# A minibinder interface on a bacterial DUF1788 protein

The target was a bacterial protein containing a DUF1788 domain.

Target sequence: MSKIDLLLQNYHKHVRTPWQTDAAAMQRVWFCIYDPHDELNLRTKLEEFELATLQSSKKWTQYDLTDSFAEWLSGHKYAEQYFKNPSLLNTILADYKSYLVNIISQQIKESQADGNTVLALYGVGSLFGFLKVKELVEKVAPLVPGRLVVFFPGTHENNTYRLLDGYDGWGYLAVPITSEKEL

Its site combined a helical surface, including F69, A70, L73, S74, Y82, F83, P86 and L89, with loops carrying P36, H37, F128 and F130. The acidic residues D67 and E80 bordered that surface. The binder was a 63-residue minibinder with three helices.

Starting binder sequence: NDERKEKAKAFALIIRFKNLLKNTSDDDEKIEFFEMLIVEAKSEFKGPLAKEVKKEFKKIFKQ

Computed backbone of the complex, before any changes:
Amino acid sequence: MSKIDLLLQNYHKHVRTPWQTDAAAMQRVWFCIYDPHDELNLRTKLEEFELATLQSSKKWTQYDLTDSFAEWLSGHKYAEQYFKNPSLLNTILADYKSYLVNIISQQIKESQADGNTVLALYGVGSLFGFLKVKELVEKVAPLVPGRLVVFFPGTHENNTYRLLDGYDGWGYLAVPITSEKEL
Amino acid sequence: NDERKEKAKAFALIIRFKNLLKNTSDDDEKIEFFEMLIVEAKSEFKGPLAKEVKKEFKKIFKQ
């Protein structure tokens, strides 16, 4: 049984457990933490996470963040200037964060996500080096009426998890779901 | 256009790697970032562009 299969089993246990209806936005955020080396295996199994969600009488919508920076920058009027002089990017990364919040908000609206809907974000490794995933999640979580599930690449050593964006641990309000055997 | 999007994807990967290495002092984490981004580059690009991205990664990693 693969690590992703164990992650899926633990995700299914969490999604089928009755959801608290008055939880604060960050309490409604779940991190599915996976080994970065399993990225392709995770991607091929996203349909199984969706199926587990639907089997739990919940709705599913998702957004792939993998190409979001390239899509944003390639549409930028001065994209070629940033290709030639990358140091200028730092002056516009706040605009990139706003872009991400807007496209995720559009996904929430277009999918008609409600209090029983999972919004799954994946491809968040593509943000590493541009902005912290925590900063994005803090802006997006209040917009998600049900649950925000973030598939987050991290390492597991000595029964601890280390997040690859260099931030160890989230606030106590976020729920980690891992490939560890749950007691 | 499609060519501009592909150029932006390659650019994003190279800059992400450079920034991640700059902010990390742990050699094991650097190796993990390198391996992760090599796999990502193989899945995103074909032919000459993939070779150029890998060449840039190796150059950055040695710095």

All structures and outcomes here were computed, with designs judged at their modelled interfaces, and none was measured. Each mutant was made from the best design up to that point, called the working design, and compared with it. Replacements always refer to binder residues.

## Helix 1 and the target's helical surface

With K5L/K7R introduced, the predicted affinity of the binder for the target rose. K5 had only grazed the target's A70 and S74, whereas leucine packed against both and against E71. R7 kept the lysine's salt bridge to target E80 and its contact with F83, while binder E29 lost a salt bridge to target R162. The added packing at position 5 was a plausible source of the gain, although neither replacement was tested alone. Both entered the working design.

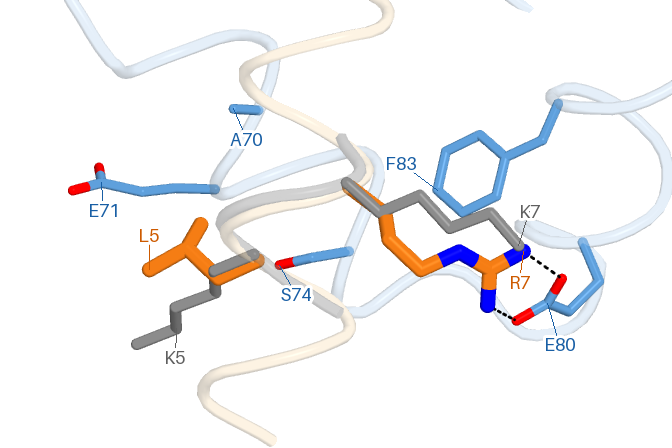
K5L/K7R beside target A70, E71, S74, E80 and F83, with old side chains in gray, new ones in orange and target residues in blue. Each close-up shows one of several predicted models, with close polar atoms joined by dashes; the discussion ignores those that don't recur across predictions.

With L5A/F11I included, the binder was expected to underperform the working design. It could not be placed reliably on the target, so the new contacts were unknown. Alanine removed most of the L5 side chain, and isoleucine replaced a ring that had nestled among the target's F69, L73, Y82, F83, P86 and L89. Either loss of hydrophobic surface could have mattered, and the pair was discarded.

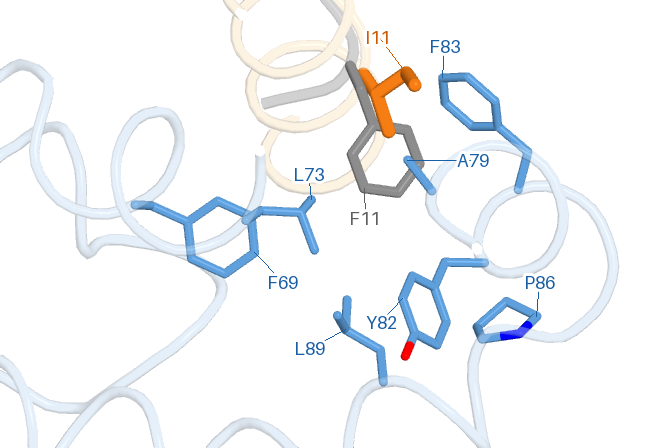
F11I with target F69, L73, Y82, F83, P86 and L89.

The R4M/L21Y mutant seemed, in the model, to bind more strongly than the working design. R4 had touched target S74 and hydrogen-bonded to the backbone of S74 and H76. Methionine gave up those bonds and lay against S74, E80 and F83, while position 21 made no lasting contact before or after. The binder also shifted, and its R16 gained hydrogen bonds to the target backbone at G125, S126 and F128. The benefit may therefore have come from the new seating as much as from methionine itself. Both replacements were kept.

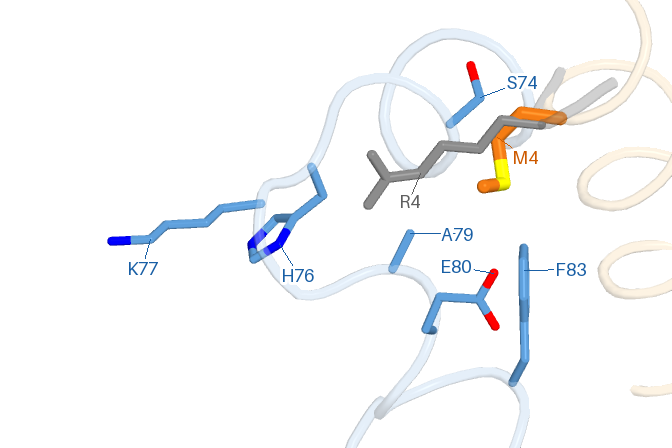
R4M with target S74, H76, E80 and F83.

The computed affinity conferred by M4F/F11Y trailed that of the working design. F4 retained methionine's partners and added target A79, and Y11 retained the ring's packing while hydrogen-bonding to the backbone of target Y82. Elsewhere, binder A8 lost target S74, and binder E29 lost L164 and D165. The local contacts did not explain the decline, though the larger side chains may have disturbed the fit farther away. Neither was adopted.

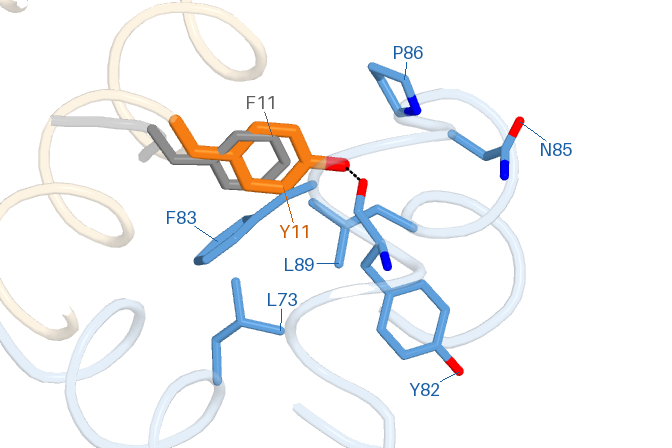
F11Y with target L73, Y82, F83, P86 and L89.

Within the binder, M4Q/L20K/F33Y sharply decreased the predicted affinity. Q4 hydrogen-bonded to the backbone of target S74 but no longer reached E80 or F83. L20 had rested on the target's F128 and G129, whereas lysine only brushed F128 and L164. Y33 lost the phenylalanine's contacts with target F128, L164 and D165, and binder R16 lost its backbone bonds to S126 and F128. Each replacement added polarity where a nonpolar side chain had packed, a likely reason for the drop. The mutant was set aside.

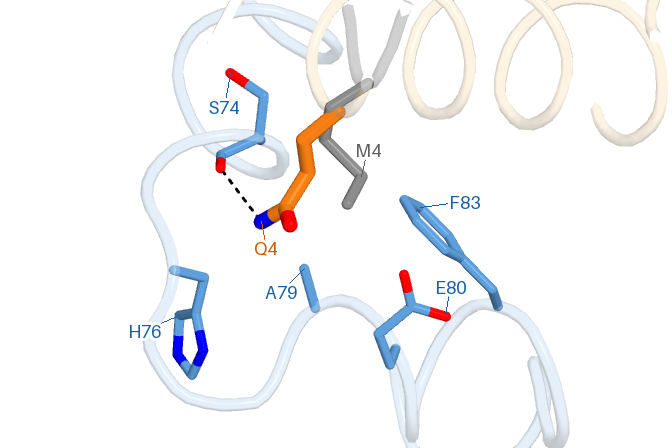
M4Q with target S74, H76, E80 and F83.

Once R7P/A8Q/K9M was introduced, the modelled affinity fell steeply. No dependable binding arrangement emerged. The mutant lacked the charges that had paired R7 with target E80 and K9 with target D67, and it put a longer side chain where A8 had fitted against the target's A70, S74 and F83. Proline also tends to break helices. With so many possible causes, no single replacement could be blamed, and none was kept.

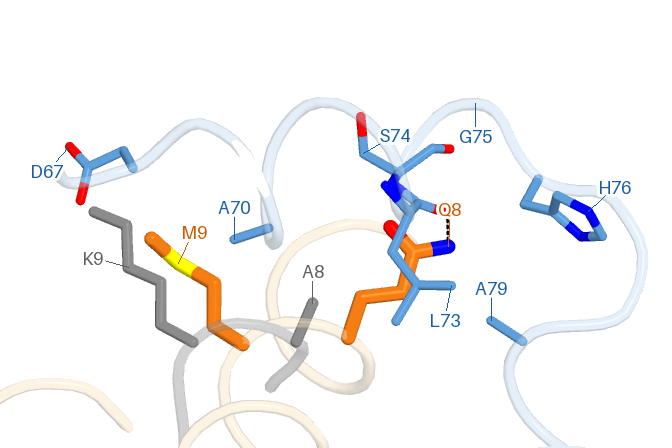
A8Q/K9M with target D67, A70, L73 and S74.

Carrying L5I/R7N/R16L, the binder was predicted to fall far short of the working design. Its position on the target was again uncertain. Asparagine could not form R7's salt bridge to target E80, and leucine could not supply R16's hydrogen bonds to the target backbone at G125, S126 and F128. Isoleucine, branched close to the backbone, may also have fitted less well than L5. The working design stood.

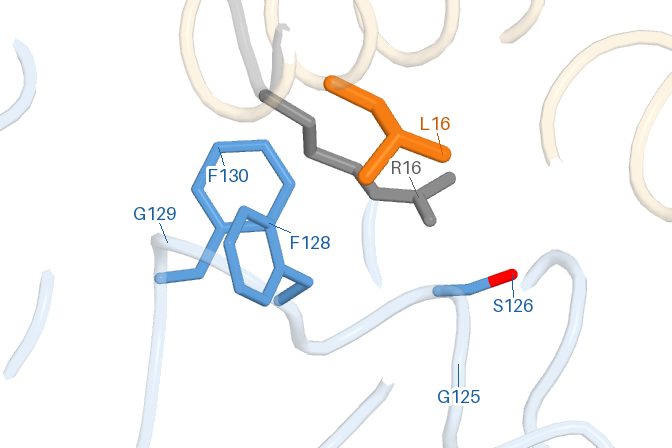
R16L with target G125, S126, F128, G129 and F130.

The R7S/A8K/F11Y mutant appeared in the predictions to bind much less strongly than the working design. S7 lost the target's E80 and F83, K8 kept only S74, and Y11 made no steady contact. Binder M4 also came away from S74 and F83, and A12 from F130. Since tyrosine had stayed packed in M4F/F11Y, its detachment here probably involved the neighbouring replacements, perhaps because lysine propped the helix away from the target. All three were dropped.

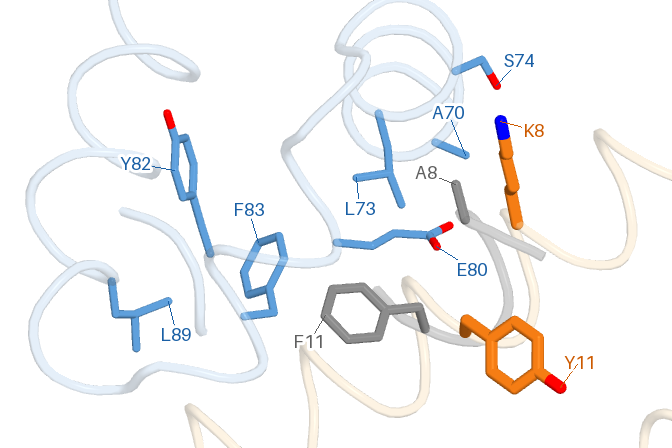
F11Y/A8K with target A70, L73, S74, Y82, F83 and L89.

## Helices 1 and 2 along the target's loops

The affinity predicted for R16L/E35T/E44H lagged behind that of the working design. L16 touched only target F128, forfeiting arginine's backbone hydrogen bonds, and binder A12, I15 and N19 lost contacts with the target's F130, P86 and G129, respectively. T35 lost a hydrogen bond to target H37. H44 removed a negative charge from beside target D67 but formed no contact of its own. The loosened hold around position 16 probably outweighed any electrostatic relief, and the mutant was not retained.

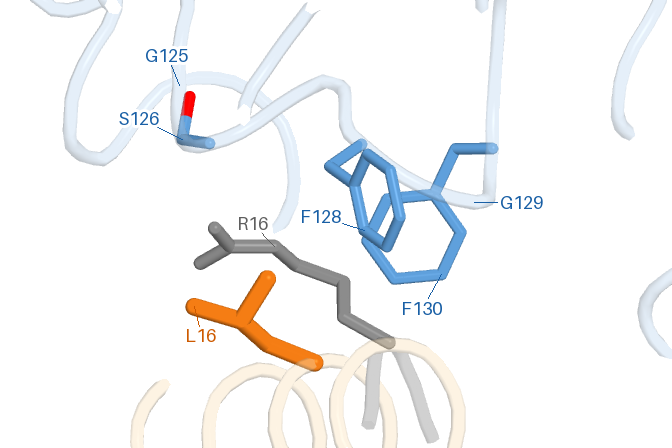
R16L with target G125, S126, F128, G129 and F130.

The R7K/F11W change decreased the binder's computed affinity. W11 touched only target F83, leaving L73, Y82, P86 and L89, and K7 no longer held E80 or F83. Binder E29 exchanged its packing on target L164 for a salt bridge to R162, and E35 lost its bond to H37. Lysine had reached E80 in the starting design, so the likelier difficulty was a tryptophan too large for the hydrophobic pocket. Both were left behind.

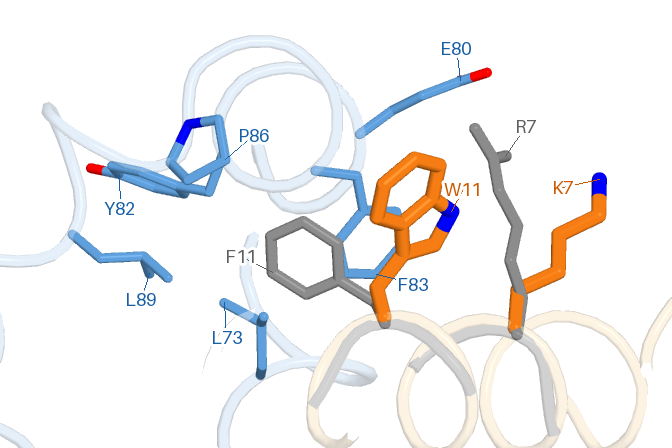
F11W/R7K with target L73, E80, Y82, F83, P86 and L89.

With M4K/E29Y in place, the expected affinity dropped sharply. K4 kept only target S74 and did not pair with E80. Y29 packed on the target's T155 and L164, removing both a backbone hydrogen bond and a like-charge encounter with D165. Binder L20, E32 and F33 also lost contacts, with target G129, L164 and D165, respectively. The fit seemed to have deteriorated in both regions, though the contacts did not show which replacement was responsible. Neither went forward.

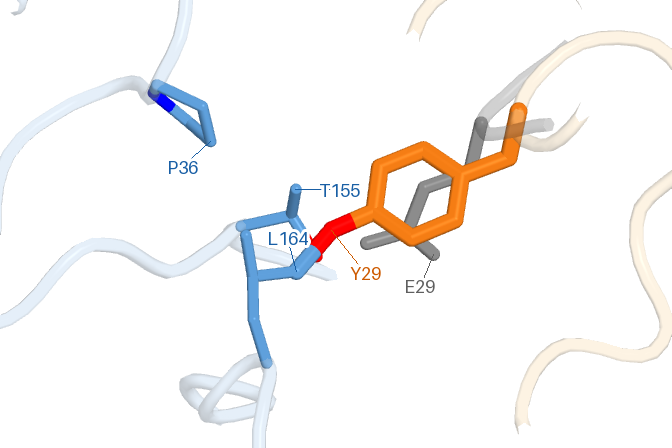
E29Y with target P36, T155 and L164, the old binder laid onto the new pose.

As long as V39E/E44R was included, the binder was predicted to outbind the working design. E44 had sat close to the target's D67, acid against acid, and arginine turned that repulsion into a salt bridge. Position 39 had no stable contact as either residue. The charge reversal was thus the most direct explanation, although it was not isolated. Both replacements joined the working design.

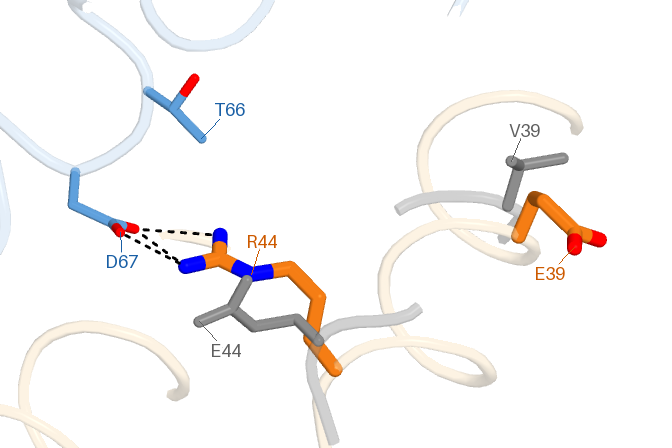
E44R/V39E with target T66 and D67.

The I15E/T24I/M36L mutant was modelled as binding more strongly than the working design. M36 had packed on the target's P36 and F128, whereas leucine met P36, H37 and Y161. E15 kept target P86 and F130 but lost L89, and position 24 stayed out of contact. Binder F11 picked up target F69, while A12 lost F130. R16 traded its backbone bonds at S126 and F128 for packing on G125 and a different hydrogen bond to S126. A better fit at position 36 was plausible, but the credit could not be divided. All three were carried forward.

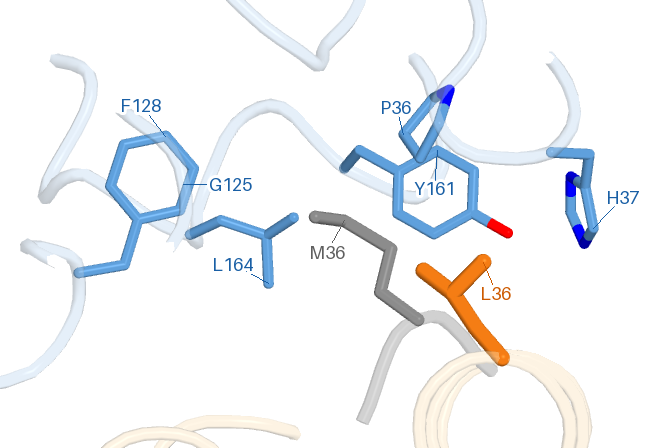
M36L with target P36, H37, F128 and Y161.

The modelled affinity of K9L/R16Y fell far below that of the working design. The prediction gave no trustworthy placement. Leucine removed the charge that had paired K9 with target D67, and tyrosine replaced the flexible hydrogen-bond donor that had engaged the target's G125 and S126. As with the earlier replacements of K9 and R16, losing these polar attachments was a likely cost. The pair was rejected.

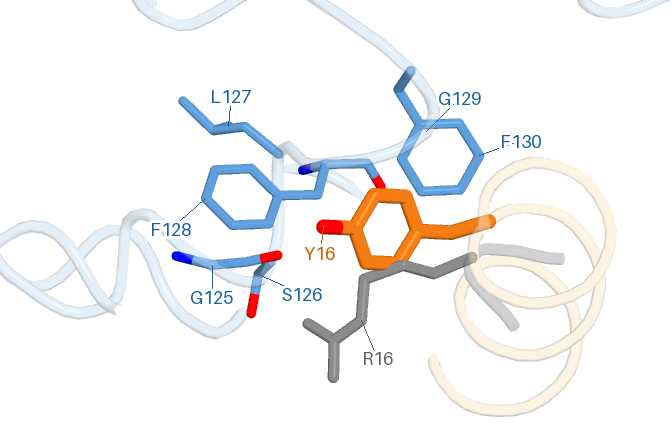
R16Y with target G125, S126, F128 and F130, the mutant laid onto the earlier design's pose.

## Around the helical bundle

Within the binder, S25D/E35D did not appreciably alter the predicted affinity. Neither loop position 25 nor position 35 in helix 2 had a steady contact before or after. E35's earlier bond to target H37 was already absent, so shortening it probably had little to disrupt. The working design was unchanged.

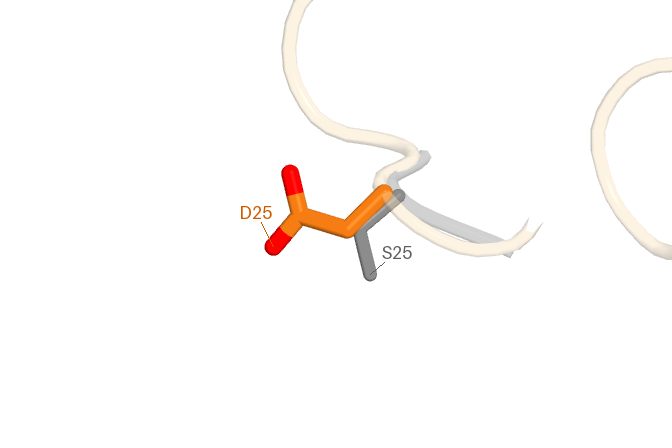
S25D, with no target residue near enough to draw.

With I31Q/E52K/Q63G introduced, the computed affinity held steady. These positions, in helix 2, helix 3 and the C-terminal tail, made no sustained contact with the target in either design. That probably explained why even a charge reversal was tolerated. The replacements were not taken up.

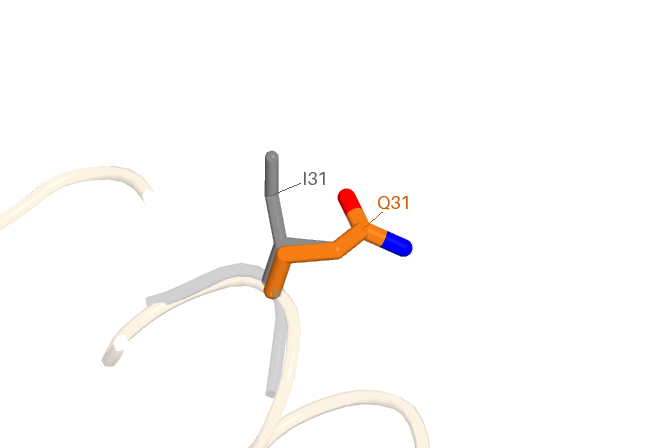
I31Q, with no target residue close enough to show.

With K51R/Q63G included, the binder was expected to track the working design closely. Position 51 in helix 3 kept its positive charge, and neither it nor the terminal residue engaged the target before or after. These replacements were also left out.

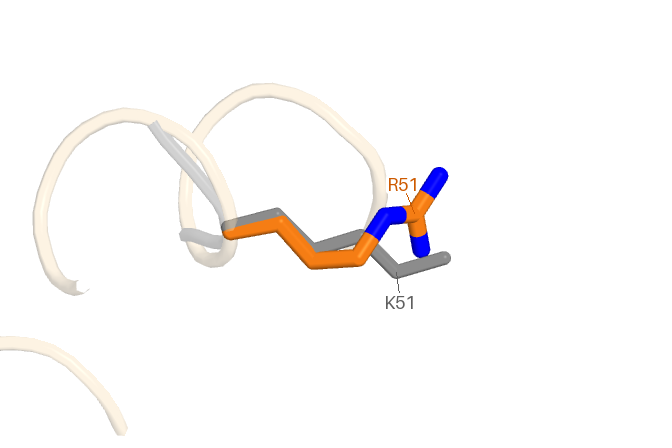
K51R, with no target residue within drawing range.

The M4R/R7K mutant seemed, by prediction, to bind about as strongly as the working design. R4 kept methionine's packing on the target's S74 and F83 and formed a salt bridge to E80. K7 preserved arginine's contacts with E80 and F83. Restoring both starting residues at no evident cost suggested that neither M4 nor R7 was essential in this background. The working design stayed as it was.

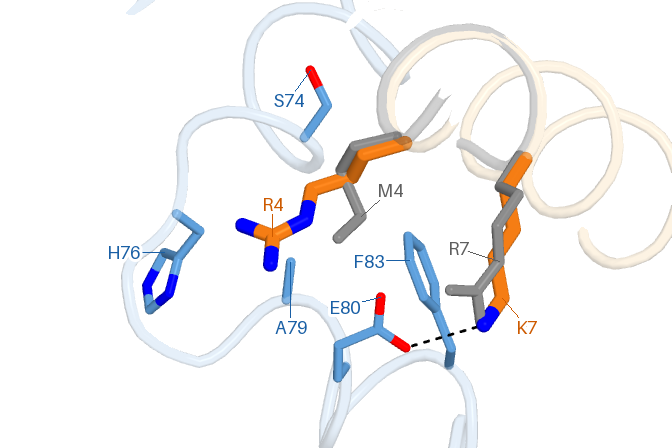
M4R/R7K with target S74, E80 and F83.

## The whole interface

The best design carried R4M/K5L/K7R/I15E/L21Y/T24I/M36L/V39E/E44R. It was predicted to bind far better than the starting design, and its interface was modelled with confidence.

Final binder sequence: NDEMLERAKAFALIERFKNLYKNISDDDEKIEFFELLIEEAKSRFKGPLAKEVKKEFKKIFKQ

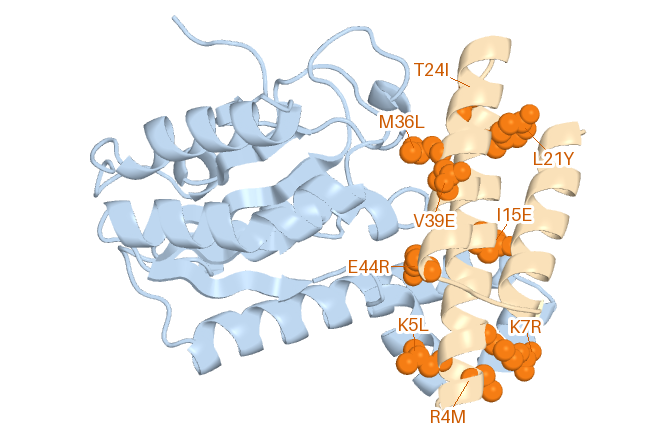
The final complex, with the target in pale blue, the binder in pale orange and side chains that differ from the start as orange spheres.

The predictions favored a binder whose first helix lay closely along the target's helical surface. At its centre, binder F11 sat among the target's F69, L73, Y82, F83, P86 and L89, flanked by the small A8 and A12. Leucine suited position 5, and methionine or arginine suited position 4, where both could reach target F83. Toward the target's loops, the preferred designs used binder R16 and N19 for hydrogen bonds around G125 to G129, with nonpolar L20, F33 and L36 covering the surface formed by F128, L164, P36 and Y161.

They also favored positive charge opposite the target's acids: arginine or lysine at binder position 7 for E80, and K9 and R44 for D67. Helix 3 offered no apparent gain at the positions tried. Since every replacement came in combination, the cautions remain inferences, but the predictions argued against replacing F11 or R16, enlarging A8, removing the charge at 7 or 9, making 20 and 33 more polar, or leaving an acid beside the target's D67.